The target was the PB1 domain of the auxin-responsive protein IAA19 from Arabidopsis thaliana: LGYVKVSMDGVPYLRKMDLGSSQGYDDLAFALDKLFGFRGIGVALKDGDNCEYVTIYEDKDGDWMLAGDVPWGMFLESCKRLRIMKRSD

The starting design was an 88-residue minibinder: SPLITMSMTEDPDTGALRVVISMREDVPGAVEFRLARENGNEYELVIDRDSSGKLIITLYDADGNPVKIEVDITKENPDTLKITVIIN

In silico complex, binder last:
Amino acid sequence: LGYVKVSMDGVPYLRKMDLGSSQGYDDLAFALDKLFGFRGIGVALKDGDNCEYVTIYEDKDGDWMLAGDVPWGMFLESCKRLRIMKRSD
Amino acid sequence: SPLITMSMTEDPDTGALRVVISMREDVPGAVEFRLARENGNEYELVIDRDSSGKLIITLYDADGNPVKIEVDITKENPDTLKITVIIN
Repeated sequence: LGYVKVSMDGVPYLRKMDLGSSQGYDDLAFALDKLFGFRGIGVALKDGDNCEYVTIYEDKDGDWMLAGDVPWGMFLESCKRLRIMKRSD
Repeated sequence: SPLITMSMTEDPDTGALRVVISMREDVPGAVEFRLARENGNEYELVIDRDSSGKLIITLYDADGNPVKIEVDITKENPDTLKITVIIN
């Protein structure tokens, strides 16, 4: 584990976060909001259908997955990087 | 207001790249920007803090080699820093 890079669509910068310090998807949601100025990412992570953004991650095989689709432990072991992706029409 | 903003201009005569970042003073940890000149040359700009909280600003080229920069840091207002980086 360790630090992963986090990007957000429409934002010109990347952040880093220590996934090991999070205790689950609720903690992740709060940490992501903090990294990008409380833009409602936490709500999007919990309720992806009703939000402007969806959070995805790249796993060890290079496949992009939805954050929240797998158990937290599996996410921690496989996550290479995170992208807060703006939903498109 | 946005937590961090960035604008970038390239001098058409000299090729100097001027990057202006507005960043709230309370932003913790590292912030990274991927930059590209019009000719396609790419850089990674990293803004971080040392253990005392002092800003450390570093530029790397596409090969990961450090690149010399000029940096100016001023307060834009009581809680916001203006960071100007010149890449010649």

The site on the target comprised the strand residues Lys5, Leu14, Arg15 and Lys16, the helical residues Lys34, Leu35 and Phe36, and the loop residues Pro12, Tyr13, Gly37 and Arg39. All structures and effects on binding described here were computed, with a model's score for the interface taking the place of measurement.

In the starting complex, the binder's third strand ran alongside the target. Val31 lay against target Tyr13 and Arg15, and Phe33 against target Pro12 and Tyr13. Between them, Glu32 paired its backbone with that of target Leu14 and formed salt bridges to target Lys5 and Lys16. In the preceding binder loop, Pro28 and Ala30 made backbone hydrogen bonds to target Arg15. Near the binder's N-terminus, Leu3 touched target Phe36 and Gly37, while Ile4 and Met6, on the first strand, touched target Tyr13 and Pro12, respectively. Glu44, on the binder's fourth strand, also formed a salt bridge to target Lys5.

Each candidate carried one or more mutations in the binder and was compared with the working design, the best one found up to that point.

The first candidate, Ala30Glu/Phe33Tyr/Ser51Ala, was predicted to improve binding. Glu30 kept the backbone hydrogen bond to target Arg15, and its longer, acidic side chain lay against target Lys16 and formed a salt bridge with it. Binder Glu32 lost its own bridge to that lysine. Tyr33 touched target Pro12 and Tyr13 as the phenylalanine had, and loop position 51 had no stable contact before or after. The new charge pair was a plausible source of the gain, although this comparison could not separate the three mutations. All three were carried forward.

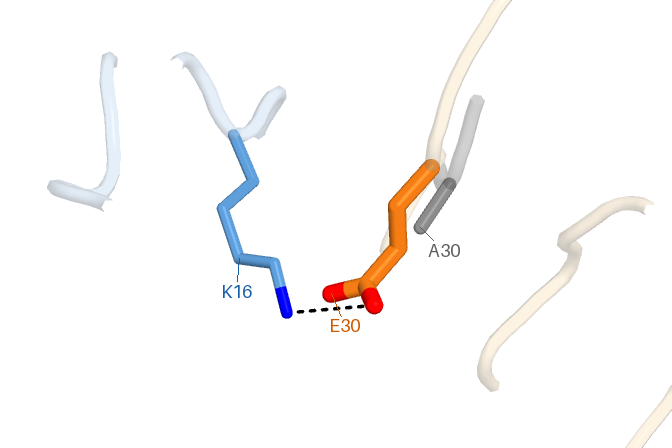
Ala30Glu is shown beside target Lys16, with the old side chain in gray, the new one in orange and target residues in blue. In every panel, a dashed line is a polar contact in that particular model; only those that persist from model to model count as bonds in the text.

Tyr33Met/Arg34Pro, on the third strand, was superior by the score and became the working design. The flexible methionine kept the contact with target Tyr13 but not with Pro12, which binder Met6 touched in this model. Arg34 had made no consistent contact, whereas Pro34 rested on target Leu14, and binder Glu32 ceased to pack against that leucine. Replacing a positive side chain with a compact nonpolar ring may have suited this hydrophobic spot on a lysine-rich surface, but neither mutation was tested alone.

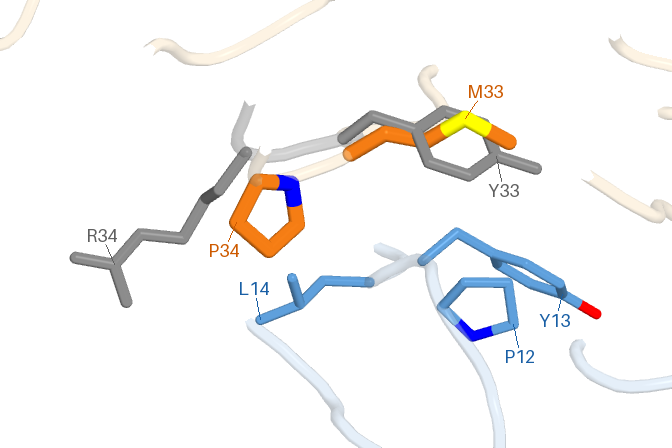
Tyr33Met and Arg34Pro are shown with target Pro12, Tyr13 and Leu14.

Glu30Ile/Met33Gly was far inferior by the score, and the model could no longer place the binder with confidence. Isoleucine had no charge with which to pair with target Lys16, and glycine had no side chain to lay against target Tyr13. Glycine also tends to destabilize strands. Either mutation, or both, could have been responsible.

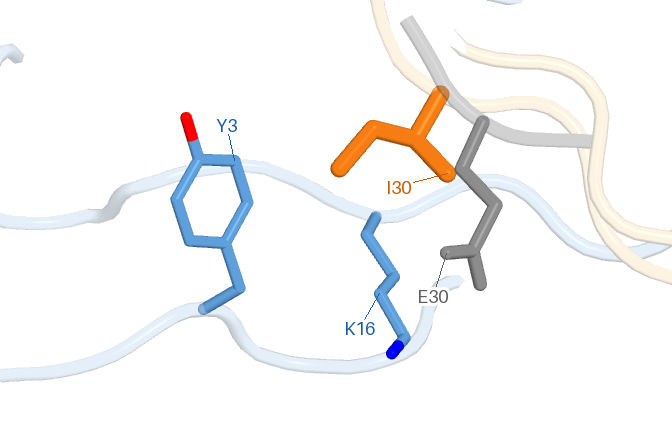
Glu30Ile is shown with target Tyr3 and Lys16.

Ile4Tyr/Val31Gly was predicted to impair binding severely, and it yielded no reliable binding geometry. Both original residues had touched target Tyr13, and Val31 had also touched target Arg15. One mutation added bulk beside the tyrosine while the other removed it, so the pair disturbed two β-branched strand residues at once and their effects could not be told apart.

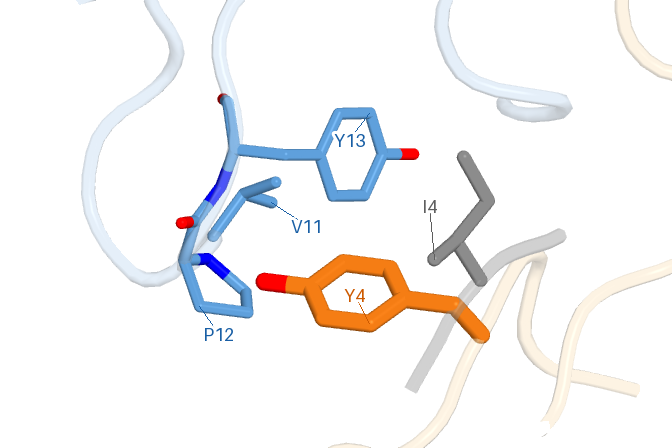
Ile4Tyr, laid onto the earlier design's pose, is shown with target Val11, Pro12 and Tyr13.

Glu25Lys left the score essentially unchanged and was not adopted. Neither side chain at this loop position made lasting contact with the target, which probably explained why even a reversal of charge mattered so little.

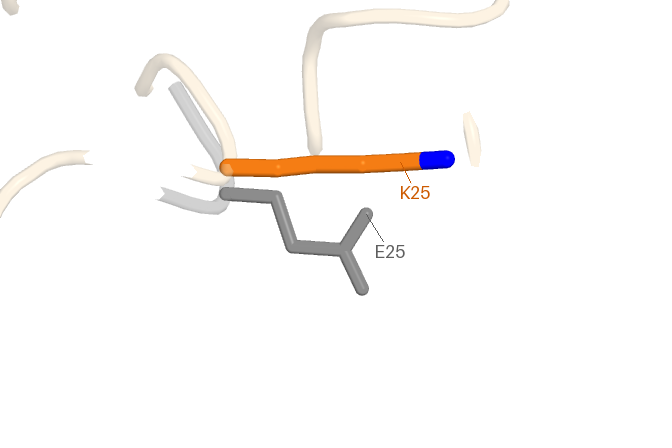
Glu25Lys is shown with no target residue close enough to be drawn.

Glu30Gln was predicted to impair binding. Glutamine is almost the same size as glutamate, and it preserved both the backbone hydrogen bond to target Arg15 and the packing against target Lys16. Only the salt bridge disappeared. This close comparison suggested that the negative charge itself was valuable at position 30.

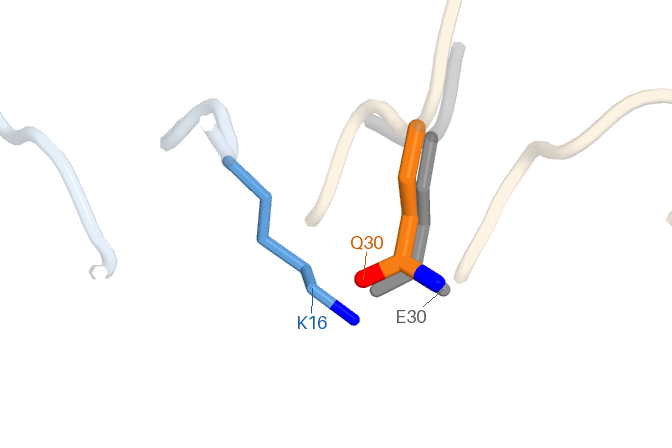
Glu30Gln is shown with target Lys16.

Ile4Tyr, tested by itself, was far inferior by the score. The isoleucine had fitted against target Tyr13, but with tyrosine in its place the complex had no dependable arrangement. The large, rigid ring may have been too much for the available space. This mutation was thus sufficient for a loss like that seen with Ile4Tyr/Val31Gly, leaving the effect of Val31Gly unknown.

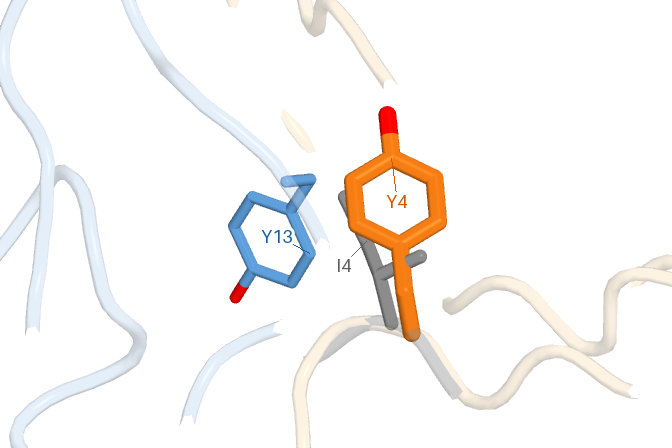
Ile4Tyr is shown with target Tyr13.

At the same position, Ile4Glu was inferior by the score. The glutamate made no stable contact with the target, and the neighboring contacts rearranged. Binder Pro2 and Leu3 now touched target Tyr13, Pro2 replaced Leu3 against target Phe36, and binder Met6 lost target Pro12. Since both an aromatic and a charged replacement fared worse, the position appeared to suit an aliphatic side chain of moderate size.

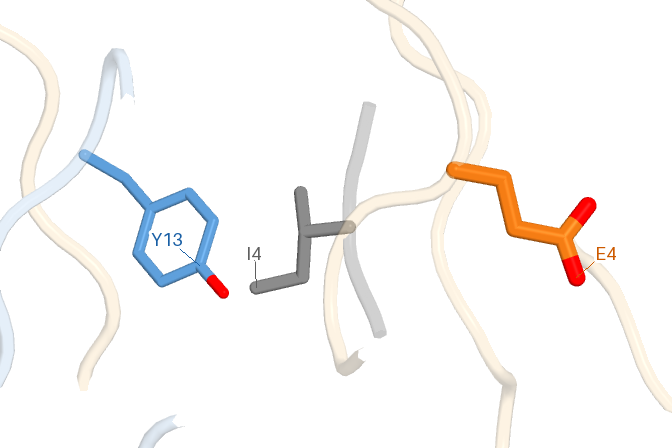
Ile4Glu is shown with target Tyr13.

Met33Ser was predicted to impair binding. The serine still touched target Tyr13 and added a hydrogen bond to the backbone of target Pro12, while binder Met6 gained a contact with Tyr13. Additional contacts therefore did not guarantee a better result. Serine probably covered less of the aromatic ring than methionine had, and a hydrogen bond that merely replaces one to water often returns little.

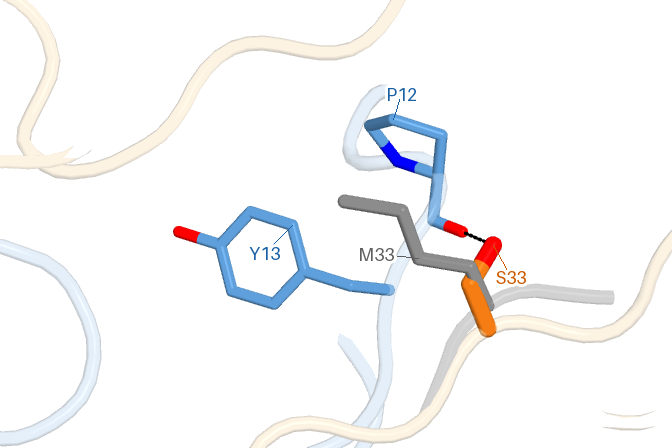
Met33Ser is shown with target Pro12 and Tyr13.

Pro28Thr was predicted to improve binding and was carried forward. Both residues made the same backbone hydrogen bond to target Arg15, so the contacts did not account for the gain. Releasing the constraint of the proline ring may have allowed the loop to settle more favorably.

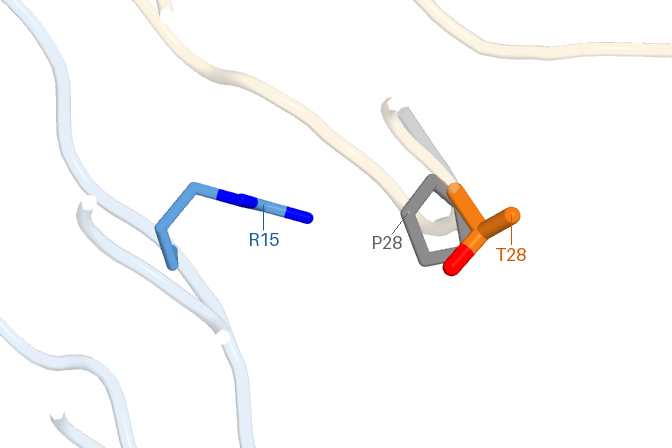
Pro28Thr is shown with target Arg15.

Pro2Ile/Glu30Asp/Glu32Arg proved far inferior by the score, with no trustworthy placement of the binder. Pro2 had made no regular contact, but in the working design Glu30 paired with target Lys16, and Glu32 once again bridged both target Lys5 and Lys16. Aspartate shortened the reach of one acid, and arginine replaced the other with a positive charge facing two lysines. Repulsion was a reasonable explanation, though no mutation in the set was isolated.

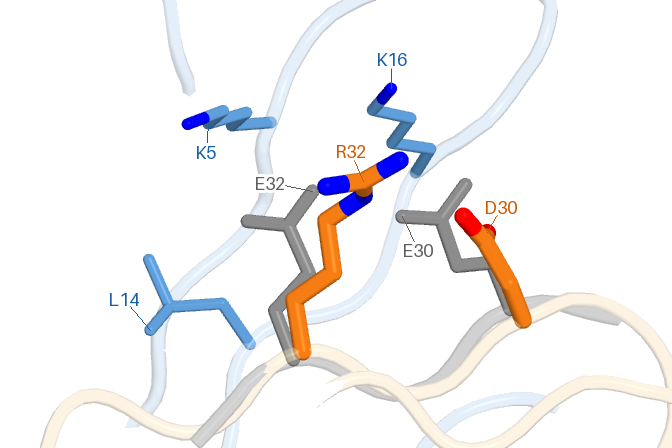
Glu32Arg and Glu30Asp, laid onto the earlier design's pose, are shown with target Lys5, Leu14 and Lys16.

Pro2Asp/Leu3Gln/Glu30Gln was inferior by the score. Asp2 gained a salt bridge to target Arg39. Gln3 formed hydrogen bonds to the backbones of target Lys34 and Gly37 and still touched Gly37, but it gave up the leucine's hydrophobic contact with target Phe36. Gln30 again lacked the salt bridge to target Lys16. Because Glu30Gln had been unfavorable alone, the two N-terminal mutations could not be blamed, but their new polar contacts did not rescue the candidate.

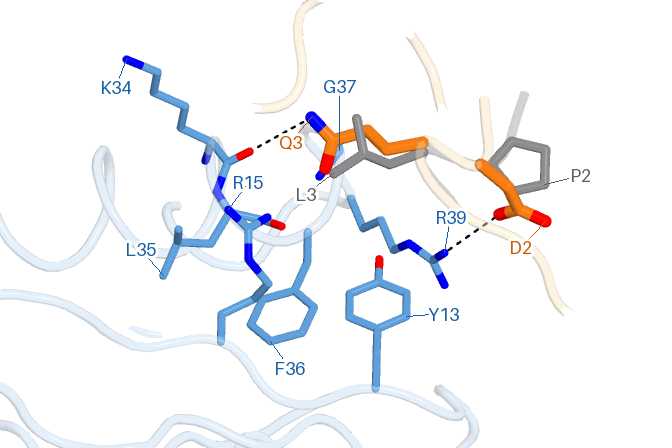
Leu3Gln and Pro2Asp are shown with target Tyr13, Arg15, Lys34, Leu35, Phe36, Gly37 and Arg39.

Pro34Leu made no appreciable difference to predicted binding, and the proline stayed. Although larger, the leucine only grazed target Leu14, against which the proline had packed. That contact was apparently not critical.

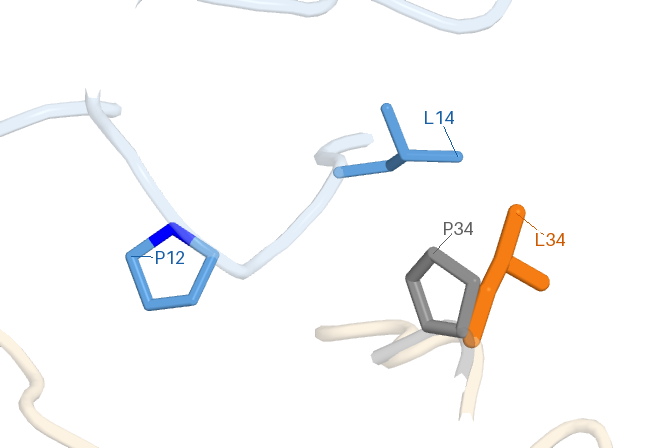
Pro34Leu is shown with target Pro12 and Leu14.

Glu38Ser was likewise neutral by the score and was set aside. This loop position had no persistent contact with the target as either residue, so removing its charge cost no salt bridge.

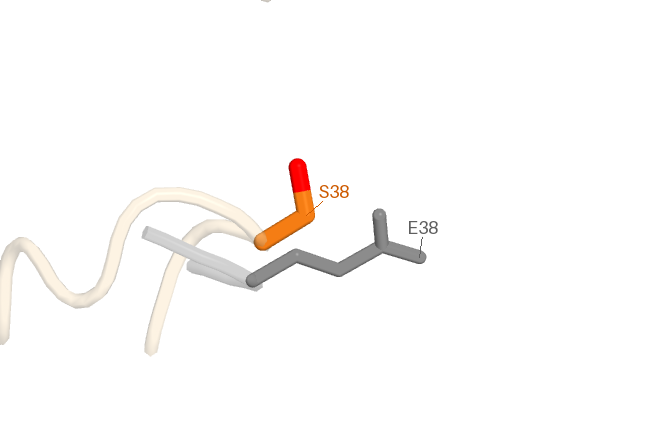
Glu38Ser is shown with no target residue near enough to be drawn.

Glu30Asn was predicted to impair binding greatly. Like glutamine, asparagine retained the backbone hydrogen bond to target Arg15 and the contact with target Lys16 but could not form the salt bridge. The contacts did not show why its penalty was larger. Its shorter side chain or different backbone preferences may have added to the cost of losing the charge.

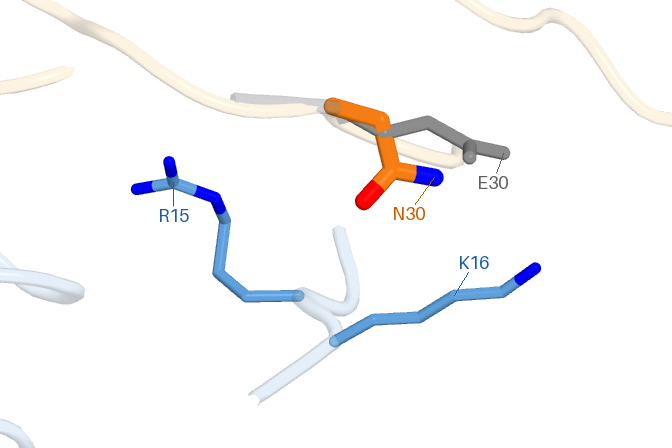
Glu30Asn is shown with target Arg15 and Lys16.

Thr28Ser scored about level with the working design, which kept its threonine. The hydrogen bond to target Arg15 persisted, as expected for a bond made by the backbone. The methyl group of threonine seemed dispensable, consistent with the earlier gain having come from the removal of proline.

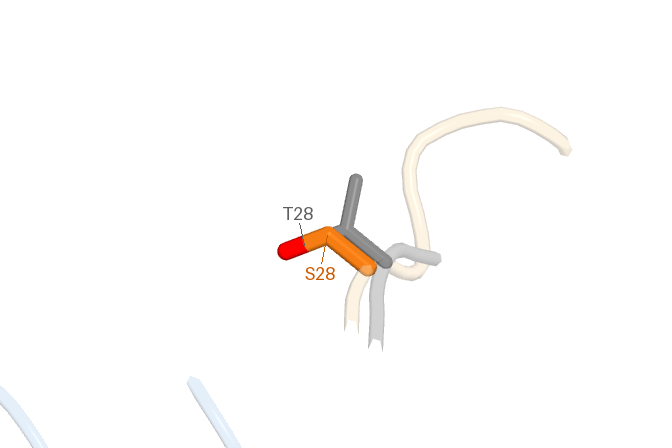
Thr28Ser is shown with no target residue within drawing range.

Glu32Phe was superior by the score and became the working design. It sacrificed the salt bridges to target Lys5 and Lys16 but preserved the backbone pairing with target Leu14, and the phenylalanine packed against target Lys5, Leu14, Arg15 and Lys16. Lysine and arginine have long hydrocarbon stems, which together with a leucine can offer a good nonpolar surface to a ring. Binder Glu30 no longer packed against Lys16 but kept its salt bridge, and binder Glu44 still paired with Lys5. Both lysines thus retained an acidic partner, which may explain why Glu32 could be spared.

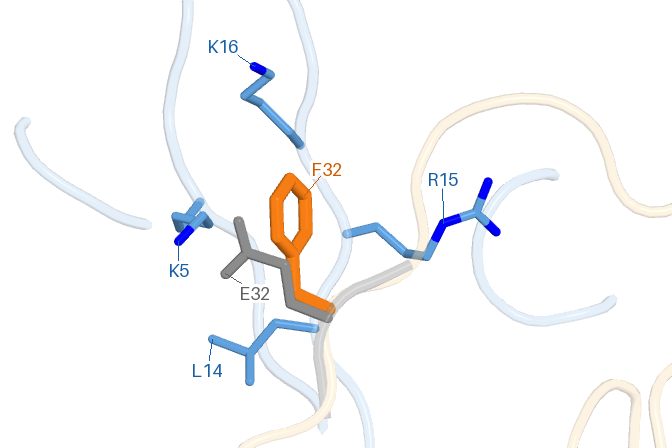
Glu32Phe is shown with target Lys5, Leu14, Arg15 and Lys16.

Met6Ile/Gly29Val was far inferior by the score and was discarded. Ile6 touched target Pro12 as the methionine had. Gly29 had only brushed target Arg15, whereas Val29 made a backbone hydrogen bond to it, and the corresponding bond from binder Thr28 was lost. Glycine permits backbone angles that valine does not, so the loop may have been distorted, but a contribution from Met6Ile could not be excluded.

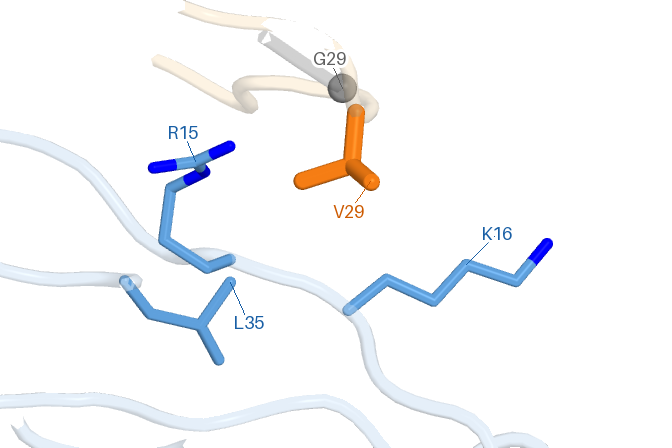
Gly29Val is shown with target Arg15, Lys16 and Leu35.

The best design overall was therefore the candidate that introduced Glu32Phe. Relative to the start it carried Pro28Thr/Ala30Glu/Glu32Phe/Phe33Met/Arg34Pro/Ser51Ala. It was far superior to the starting design by the score, and its interface was predicted with confidence.

Its sequence was: SPLITMSMTEDPDTGALRVVISMREDVTGEVFMPLARENGNEYELVIDRDASGKLIITLYDADGNPVKIEVDITKENPDTLKITVIIN

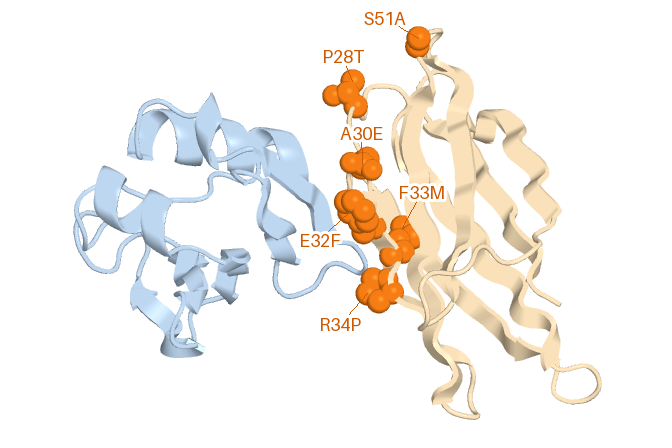
The whole final complex is shown with the target in pale blue, the binder in pale orange and the side chains that differ from the start as orange spheres.

Taken together, the predictions favored a binder that paired its third strand with target Leu14 and offered backbone hydrogen bonds to target Arg15 from positions 28 and 30, with threonine or serine at 28. They favored glutamate at binder position 30 to meet target Lys16, and phenylalanine at 32 to cover the surface formed by target Lys5, Leu14, Arg15 and Lys16. Around target Tyr13 they favored nonpolar side chains, notably isoleucine at binder position 4 and methionine at 33. Binder Leu3, Met6, Val31 and Glu44 completed the interface, although none was varied alone, and position 34 accepted proline or leucine.

The predictions argued against a neutral amide at binder position 30, tyrosine or glutamate at 4, and serine at 33. Glycine in the third strand, arginine at 32 and valine at 29 were suspect, but appeared only alongside other mutations. On this target, the modelled interface was best served by nonpolar packing on Tyr13 and along the stems of the basic residues, with acidic partners kept for the charged tips of Lys5 and Lys16.